User: How does this starting nanobody sit on its target, the bacterial flagellar hook protein FlgE?

Target: MNSFSTALEVTSDNVANTGTTAFKSNAARFGDMVSSYYNTQSKDTDRRGAGSVALGVATDFAQGSFSTTTSWSDMAINGQGYFAVAKISLDDSGAATVNGQTFYTRDGSFHVDKSGYLVNYQGYAVLGADGQPIRVEATPNSPSHTNFYVDNKGQIWGYPTDTTLSTDPEMIGNPVKIVIFPNEGGLIRKGGNLYSVGPESKSPIDVTNNETLRGDIAGYTLEGSNVDLAKEMVNMIIYQASYNANSKSITTARDMLDTTINLVR

Starting design: QVQLVESGGGLVQAGGSLRLSCAASGSISSDNFMGWYRQAPGKQRELVATIMSSGNIRYADSVKGRFTISRDNAKNTVYLQMNSLKPEDTAVYYCRHIEAVGGKVKKYWGQGTQVTVSS

Predicted complex (target, then binder):
Amino acid sequence: MNSFSTALEVTSDNVANTGTTAFKSNAARFGDMVSSYYNTQSKDTDRRGAGSVALGVATDFAQGSFSTTTSWSDMAINGQGYFAVAKISLDDSGAATVNGQTFYTRDGSFHVDKSGYLVNYQGYAVLGADGQPIRVEATPNSPSHTNFYVDNKGQIWGYPTDTTLSTDPEMIGNPVKIVIFPNEGGLIRKGGNLYSVGPESKSPIDVTNNETLRGDIAGYTLEGSNVDLAKEMVNMIIYQASYNANSKSITTARDMLDTTINLVR
Amino acid sequence: QVQLVESGGGLVQAGGSLRLSCAASGSISSDNFMGWYRQAPGKQRELVATIMSSGNIRYADSVKGRFTISRDNAKNTVYLQMNSLKPEDTAVYYCRHIEAVGGKVKKYWGQGTQVTVSS
């Protein structure tokens, strides 16, 4: 009964996140639940992995659909890869230093903050190929560049506002850092569509300069959820029916036992 | 190396139209900026229109609504459709190509093509 309840909760969460940028759907994994149950019954070992039993849920990392936006800083990766983001601290001059753990995401909903850094909605700065926060504009009150765009390698370009020196687009900072993981299933979900490295995921592999492994980056684009709403609704119906069938079978057996007991008295 | 070949220039009466093309050849990055600049006699070279390989477009204010830039990525060719031409549009029009290769910016100019608009 608990496995069907878990499956219903997972399906409900998927449906609720159909419209969430870059959301990756979850699925209940009944095989893992059964295996962990046998380990608990047979013997007590450290590698029973209480986490595996407790989770019973796997994430589907398949790519979602794309939608076009009006913001140059909305980015999507067509293919393999994750953006790297990190918390930053600003000094008195507005210069940023990474002051926390690096997180990884497919959610490319970025914008330029008051200090000129490319950040997500939570204020985490997008890291460049050098591992440092990307600063789009060092002088926000007197912008040096305008009309930004992102090429398919993740390099930001902008046109100088002072046209007396040049009218050519110029590269802004380093390309957006893109990593892949040997085992995506080992990533730990941290909320806000952020992932962290886990023991099973292995270390991230920087593919920013590897066009064979790295997906193409598109500006003016966001990756949607990979939830298949019709499939999730069918699954809810199946899981609800299975739950009801099991419940009715137990009730019927109890009623038959009660009737039998009463006849013997 | 990238080589740029312009064509389509010439003499036209005010109010007329011309279509410029610029074909890029050689070792061309899939991510590139292409565009058109012009230089009138006695003046500095100025931006006319630019287009990124992804389709992002920018026009100078003096040509908005009259000029249209487009590109064919398969042929590595950029086009400039110039309508409602004015004598002020008389200039040598240069093709521009900019790309990043190995983290370094490489920039190229074409030879230029003369556009003359008679009154």

Model: All structures and binding effects here are predicted by computation, and none is a laboratory measurement. Numbering is sequential along each chain, not by an antibody scheme; every residue mentioned above 119 is the target's.

The binder's CDR1 meets target D151, N152 and K153, with D31 close to the like charge of D151. CDR2 rests on target Y149 and Y159. CDR3 covers target W157, P169 and M171, while its R96 and K107 form salt bridges with D168.

User: What do S54K and R58K do?

Model: In CDR2, S54 has no steady contact and R58 lies against target Y159. The pair is predicted to strengthen binding and becomes the parent sequence. K58 stays on Y159, K54 grazes N152, I217 and A218, and K107 gains packing against D168. These small changes single out neither substitution.

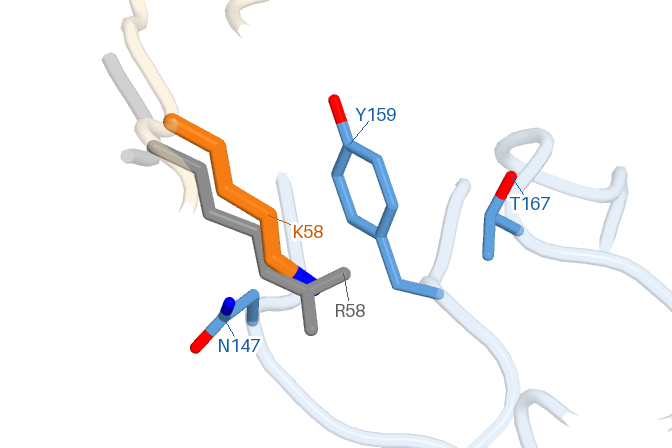
R58K beside target N147, Y159 and T167, with the old side chain gray, the new one orange and target residues blue. Here and below, any dashes link polar atoms that lie close in one sampled model; the discussion ignores those that don't recur across predictions.

User: What about F33W, N56Y and R96P?

Model: F33 touches target Y149, Y159 and P169, N56 touches Y149, and R96 pairs with D168. Predicted binding weakens sharply, with no reliable pose. Proline cannot form the salt bridge, and the larger rings may crowd the target's tyrosines.

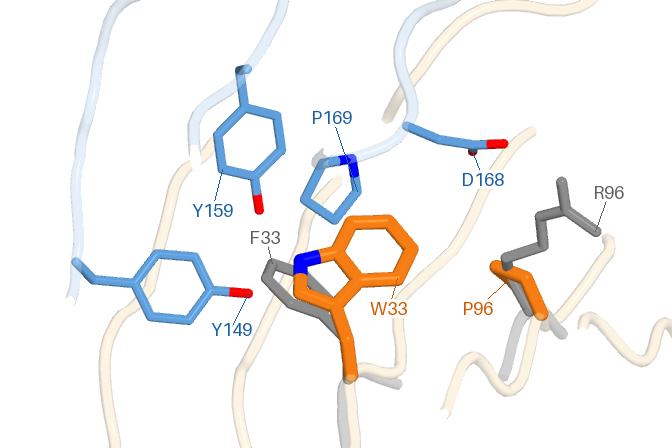
F33W and R96P overlaid on the parent pose, near target Y149, Y159, D168 and P169.

User: And S29R, F33M and K54N?

Model: S29 brushes target K153, F33 sits against both tyrosines and P169, and K54 skims N152, I217 and A218. This design is predicted to weaken binding greatly and cannot be placed confidently. Losing the aromatic ring at 33 is one possible cause.

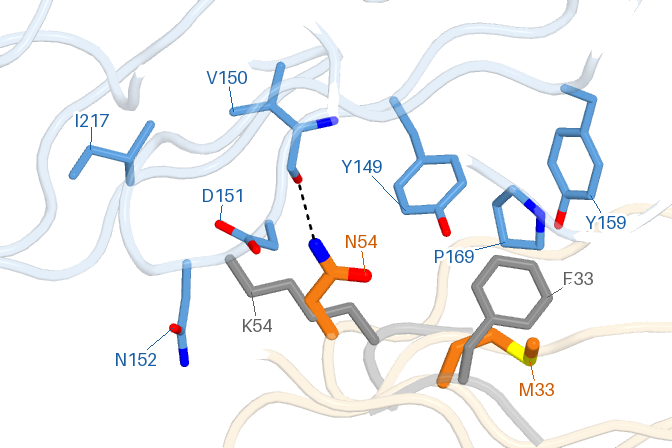
F33M and K54N near target Y149, N152, Y159, P169 and I217.

User: How do M52R, R96K and A100K fare?

Model: M52 contacts target Y149 and D151, and R96 bridges to D168. A100 touches W157 and hydrogen-bonds through its backbone to K153. Much weaker binding is predicted, and the pose is uncertain. New charges at 52 and 100 may be costly to bury against aromatic rings.

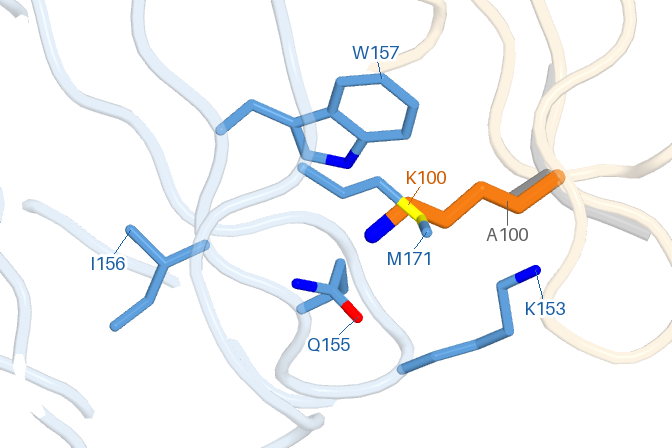
A100K overlaid on the parent pose, near target K153, Q155, W157 and M171.

User: What happens with M52W, N56Q and A100L?

Model: M52 and N56 both lean on target Y149, and A100 on W157. Together the substitutions are predicted to strengthen binding, so all enter the parent sequence. W52 spans Y149, W157 and P169 and hydrogen-bonds to Y159. Q56 bonds to the F148 backbone, L100 reaches Q155, W157 and M171, and K58 gains a bond to N147. The larger side chains probably fill out this largely nonpolar surface.

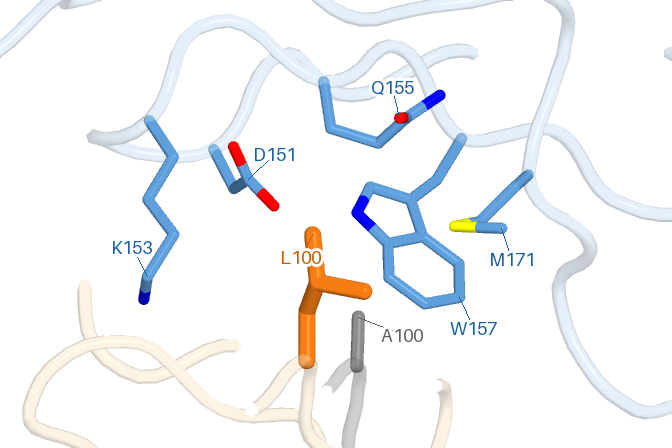
A100L among target Q155, W157 and M171.

User: What about K58Y with L100F?

Model: K58 bonds to target N147 and touches Y159, while L100 covers Q155, W157 and M171. The prediction is far weaker binding, without a trustworthy pose. Rigid rings may fit poorly where more flexible chains sit, though either substitution could be responsible.

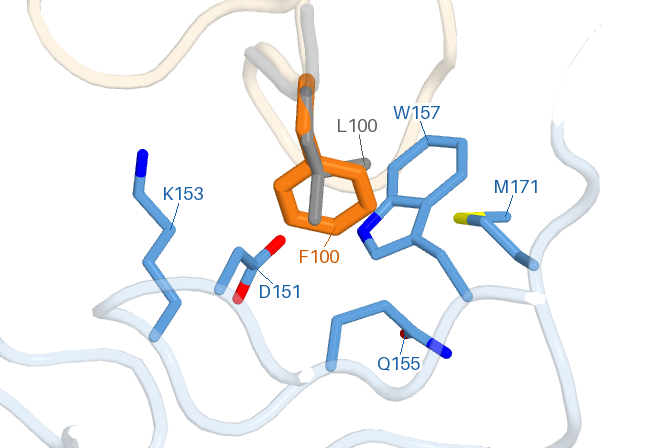
L100F beside target Q155, W157 and M171.

User: And F33M, T50D and I98V?

Model: F33 rests on target Y159 and P169, T50 hydrogen-bonds to Y159, and I98 contacts W157, D168 and P169. Modelled binding weakens greatly, and no clear pose emerges. Plausibly, M33 and V98 reduce the packing around P169, while D50 brings a charge that is hard to bury.

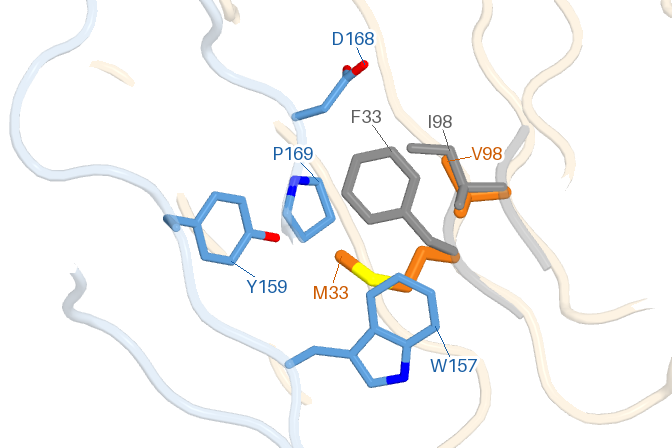
F33M and I98V overlaid on the parent pose, near target W157, Y159, D168 and P169.

User: What do W52I, K54W and L100E do?

Model: W52 lies among the target's aromatic residues, K54 bonds to the I217 backbone, and L100 meets Q155, W157 and M171. The set is predicted to weaken binding severely, leaving the placement unresolved. Isoleucine lacks tryptophan's broad face and hydrogen-bond donor, and glutamate likely suits the nonpolar patch poorly.

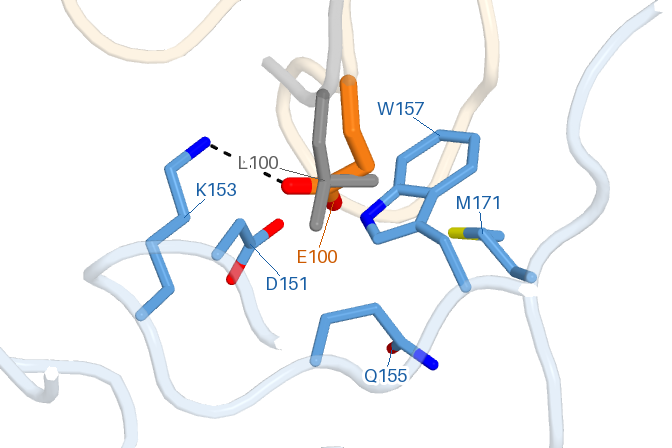
L100E near target D151, Q155, W157 and M171.

User: How about L100Y alone?

Model: L100, in CDR3, sits against target Q155, W157 and M171. Tyrosine is predicted to weaken binding greatly, with no dependable pose. This isolated change suggests that the site accommodates a branched aliphatic chain better than a long ring with a polar tip.

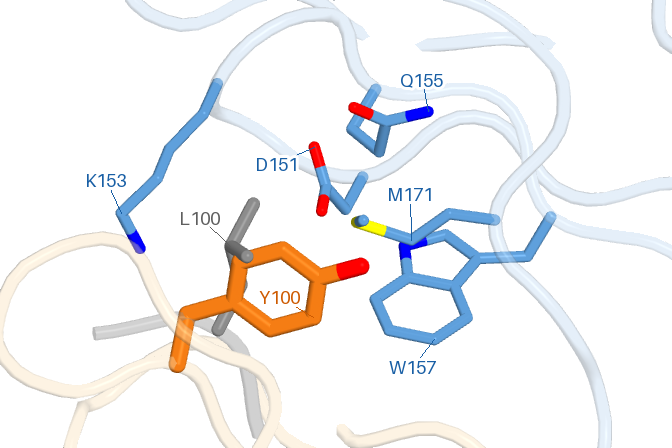
L100Y overlaid on the parent pose, near target Q155, W157 and M171.

User: And D31M?

Model: D31, in CDR1, touches target D151 and hydrogen-bonds to Y149 and the N152 backbone. Binding is predicted to become far weaker, and the binder has no convincing placement. Methionine cannot reproduce those bonds, which apparently outweigh any repulsion between the aspartates.

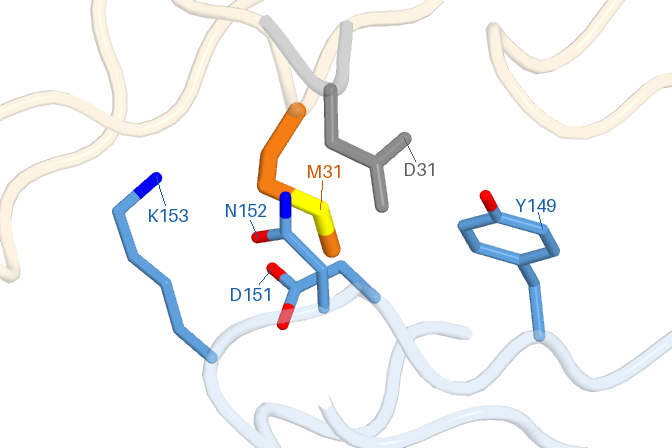
D31M overlaid on the parent pose, near target Y149, D151, N152 and K153.

User: What does G55P do?

Model: G55, in CDR2, makes no stable target contact. Proline is predicted to strengthen binding and joins the parent sequence. It makes no steady contact either, but neighboring K54 now lies against target Y149 and bonds to it through its backbone. Meanwhile K58 loses N147, and Y37 loses its packing on T167. Proline restricts the backbone, so it may hold the loop in a favorable shape.

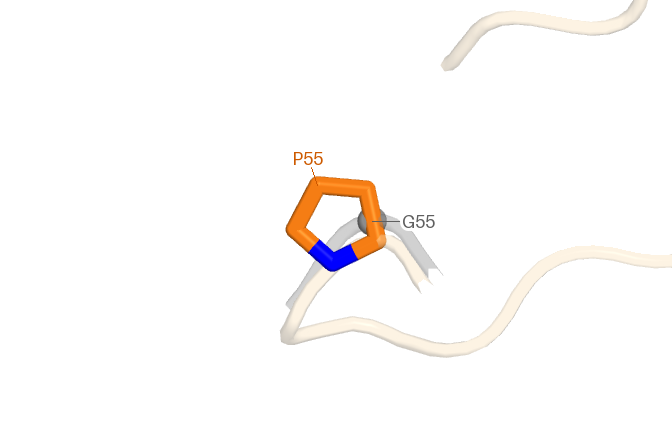
G55P, with no target residue close enough to be drawn.

User: What about F33A and S53T?

Model: F33 presses on target Y159 and P169, while S53 just reaches Y149. Predicted binding weakens steeply. The pose shifts, neither new residue keeps a steady contact, and the bonds from S29 to K153 and K54 to Y149 disappear. Removing the ring probably takes away an anchor, although S53T may contribute.

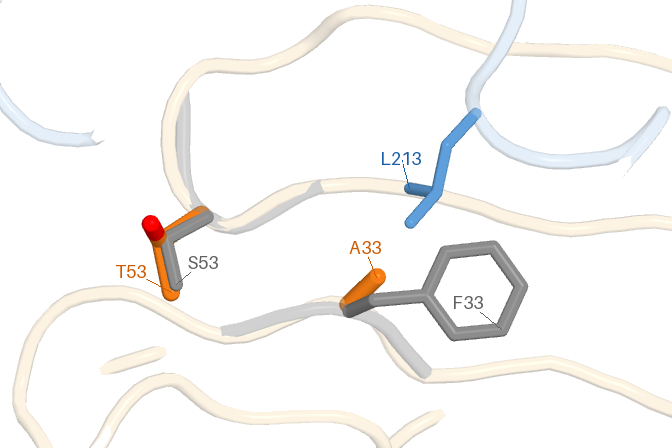
F33A and S53T with target L213, the old binder overlaid on the new pose.

User: And W52M?

Model: W52 contacts target Y149, W157 and P169 and bonds to Y159. Restoring methionine is predicted to weaken binding greatly. M52 retains only Y149, and S29, S30 and K54 lose hydrogen bonds. Tryptophan seems to tie several target residues together and steady the surrounding interface.

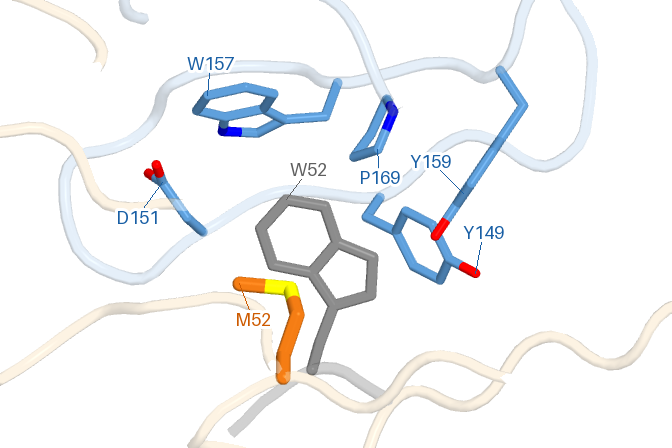
W52M among target Y149, W157, Y159 and P169.

User: How do S30L, F33L and K58N fare?

Model: S30 hydrogen-bonds to target N152, F33 touches Y159 and P169, and K58 also touches Y159. The computed result is much weaker binding with an unsettled pose. Losing the serine hydroxyl and thinning the cover over Y159 could both matter.

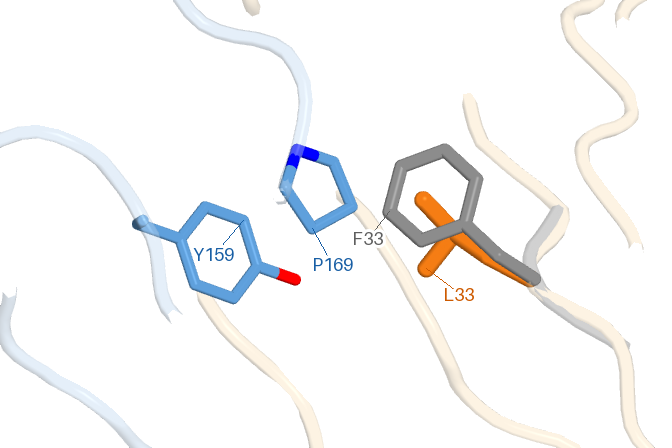
F33L overlaid on the parent pose, near target Y159 and P169.

User: What about S53G with I98Q?

Model: S53 lightly touches target Y149, and I98 nestles against W157, D168 and P169. These substitutions are predicted to weaken binding drastically, with no reliable geometry. Glutamine may bury an unsatisfied polar group, and glycine may loosen CDR2.

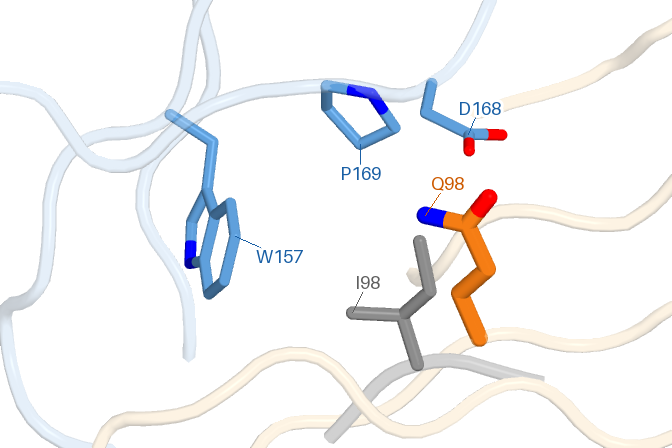
I98Q beside target W157, D168 and P169.

User: And I98L with L100I?

Model: I98 meets target W157, D168 and P169. In the current parent sequence, L100 touches Q155 and M171 and bonds through its backbone to K153. The swap is predicted to weaken binding. L98 keeps only P169, while I100 gains W157 but loses the K153 bond. S29 also loses its bond to K153, though T50 and Q56 gain packing. Leucine and isoleucine are equal in size, so branching probably matters.

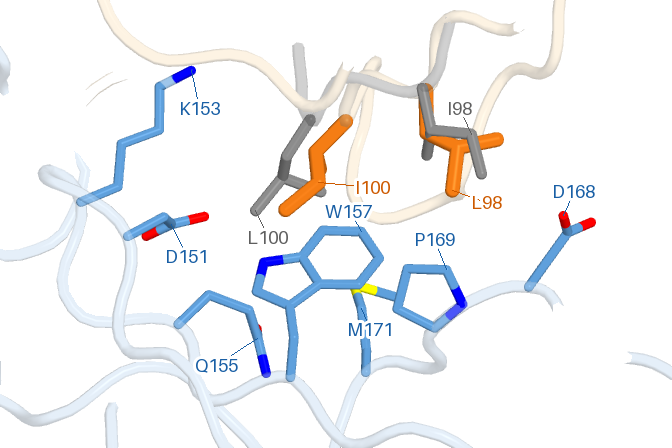
I98L and L100I near target K153, Q155, W157, P169 and M171.

User: What do S29F, D31V and L100F do?

Model: S29 bonds to target K153, D31 bonds to Y149 and N152, and L100 rests on Q155 and M171. Far weaker binding is predicted. F29 touches E211 instead, V31 has no steady contact, and S30 loses its bond to N152. F100 keeps M171 and its backbone bond to K153 but loses Q155. New contacts from T50, S53 and Q56 apparently cannot offset these losses, which fall mainly on CDR1's polar network.

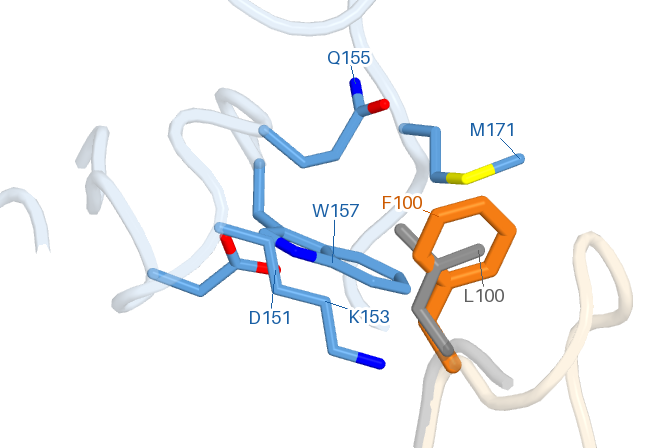
L100F near target K153, Q155, W157 and M171.

User: Which design comes out best overall?

Model: The one carrying M52W, S54K, G55P, N56Q, R58K and A100L. It is predicted to bind far more strongly than the start, and its interface is modelled with confidence.

Final design: QVQLVESGGGLVQAGGSLRLSCAASGSISSDNFMGWYRQAPGKQRELVATIWSKPQIKYADSVKGRFTISRDNAKNTVYLQMNSLKPEDTAVYYCRHIELVGGKVKKYWGQGTQVTVSS

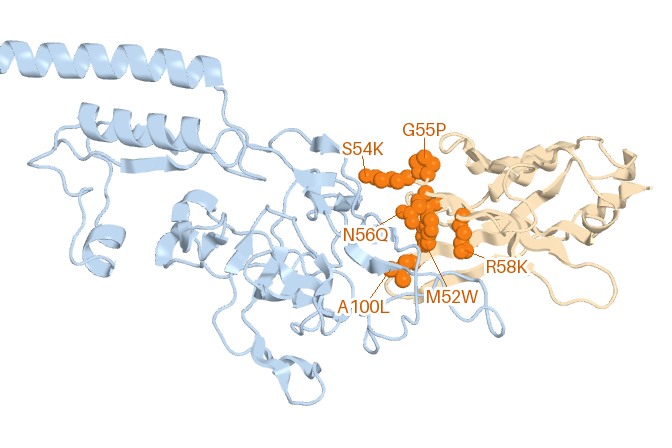
The whole final complex, with the target pale blue, the binder pale orange and side chains that differ from the start as orange spheres.

User: What does this target want from a binder?

Model: The predictions favor close aromatic and aliphatic packing over target Y149, W157, Y159, P169 and M171. That means tryptophan at binder position 52, phenylalanine at 33, isoleucine at 98 and leucine at 100, although the evidence for 33 and 98 comes only from combined substitutions.

Around this core, they favor small polar residues at 29 to 31, especially D31, bonding to target Y149, N152 and K153. The best design also keeps T50 bonded to Y159 and the positive R96 and K107 against D168, while proline at 55 likely shapes CDR2.

They argue against shrinking 33 or 52, putting charges into the core, placing an aromatic ring at 100, or replacing CDR1's hydrogen-bonding side chains with hydrophobic ones.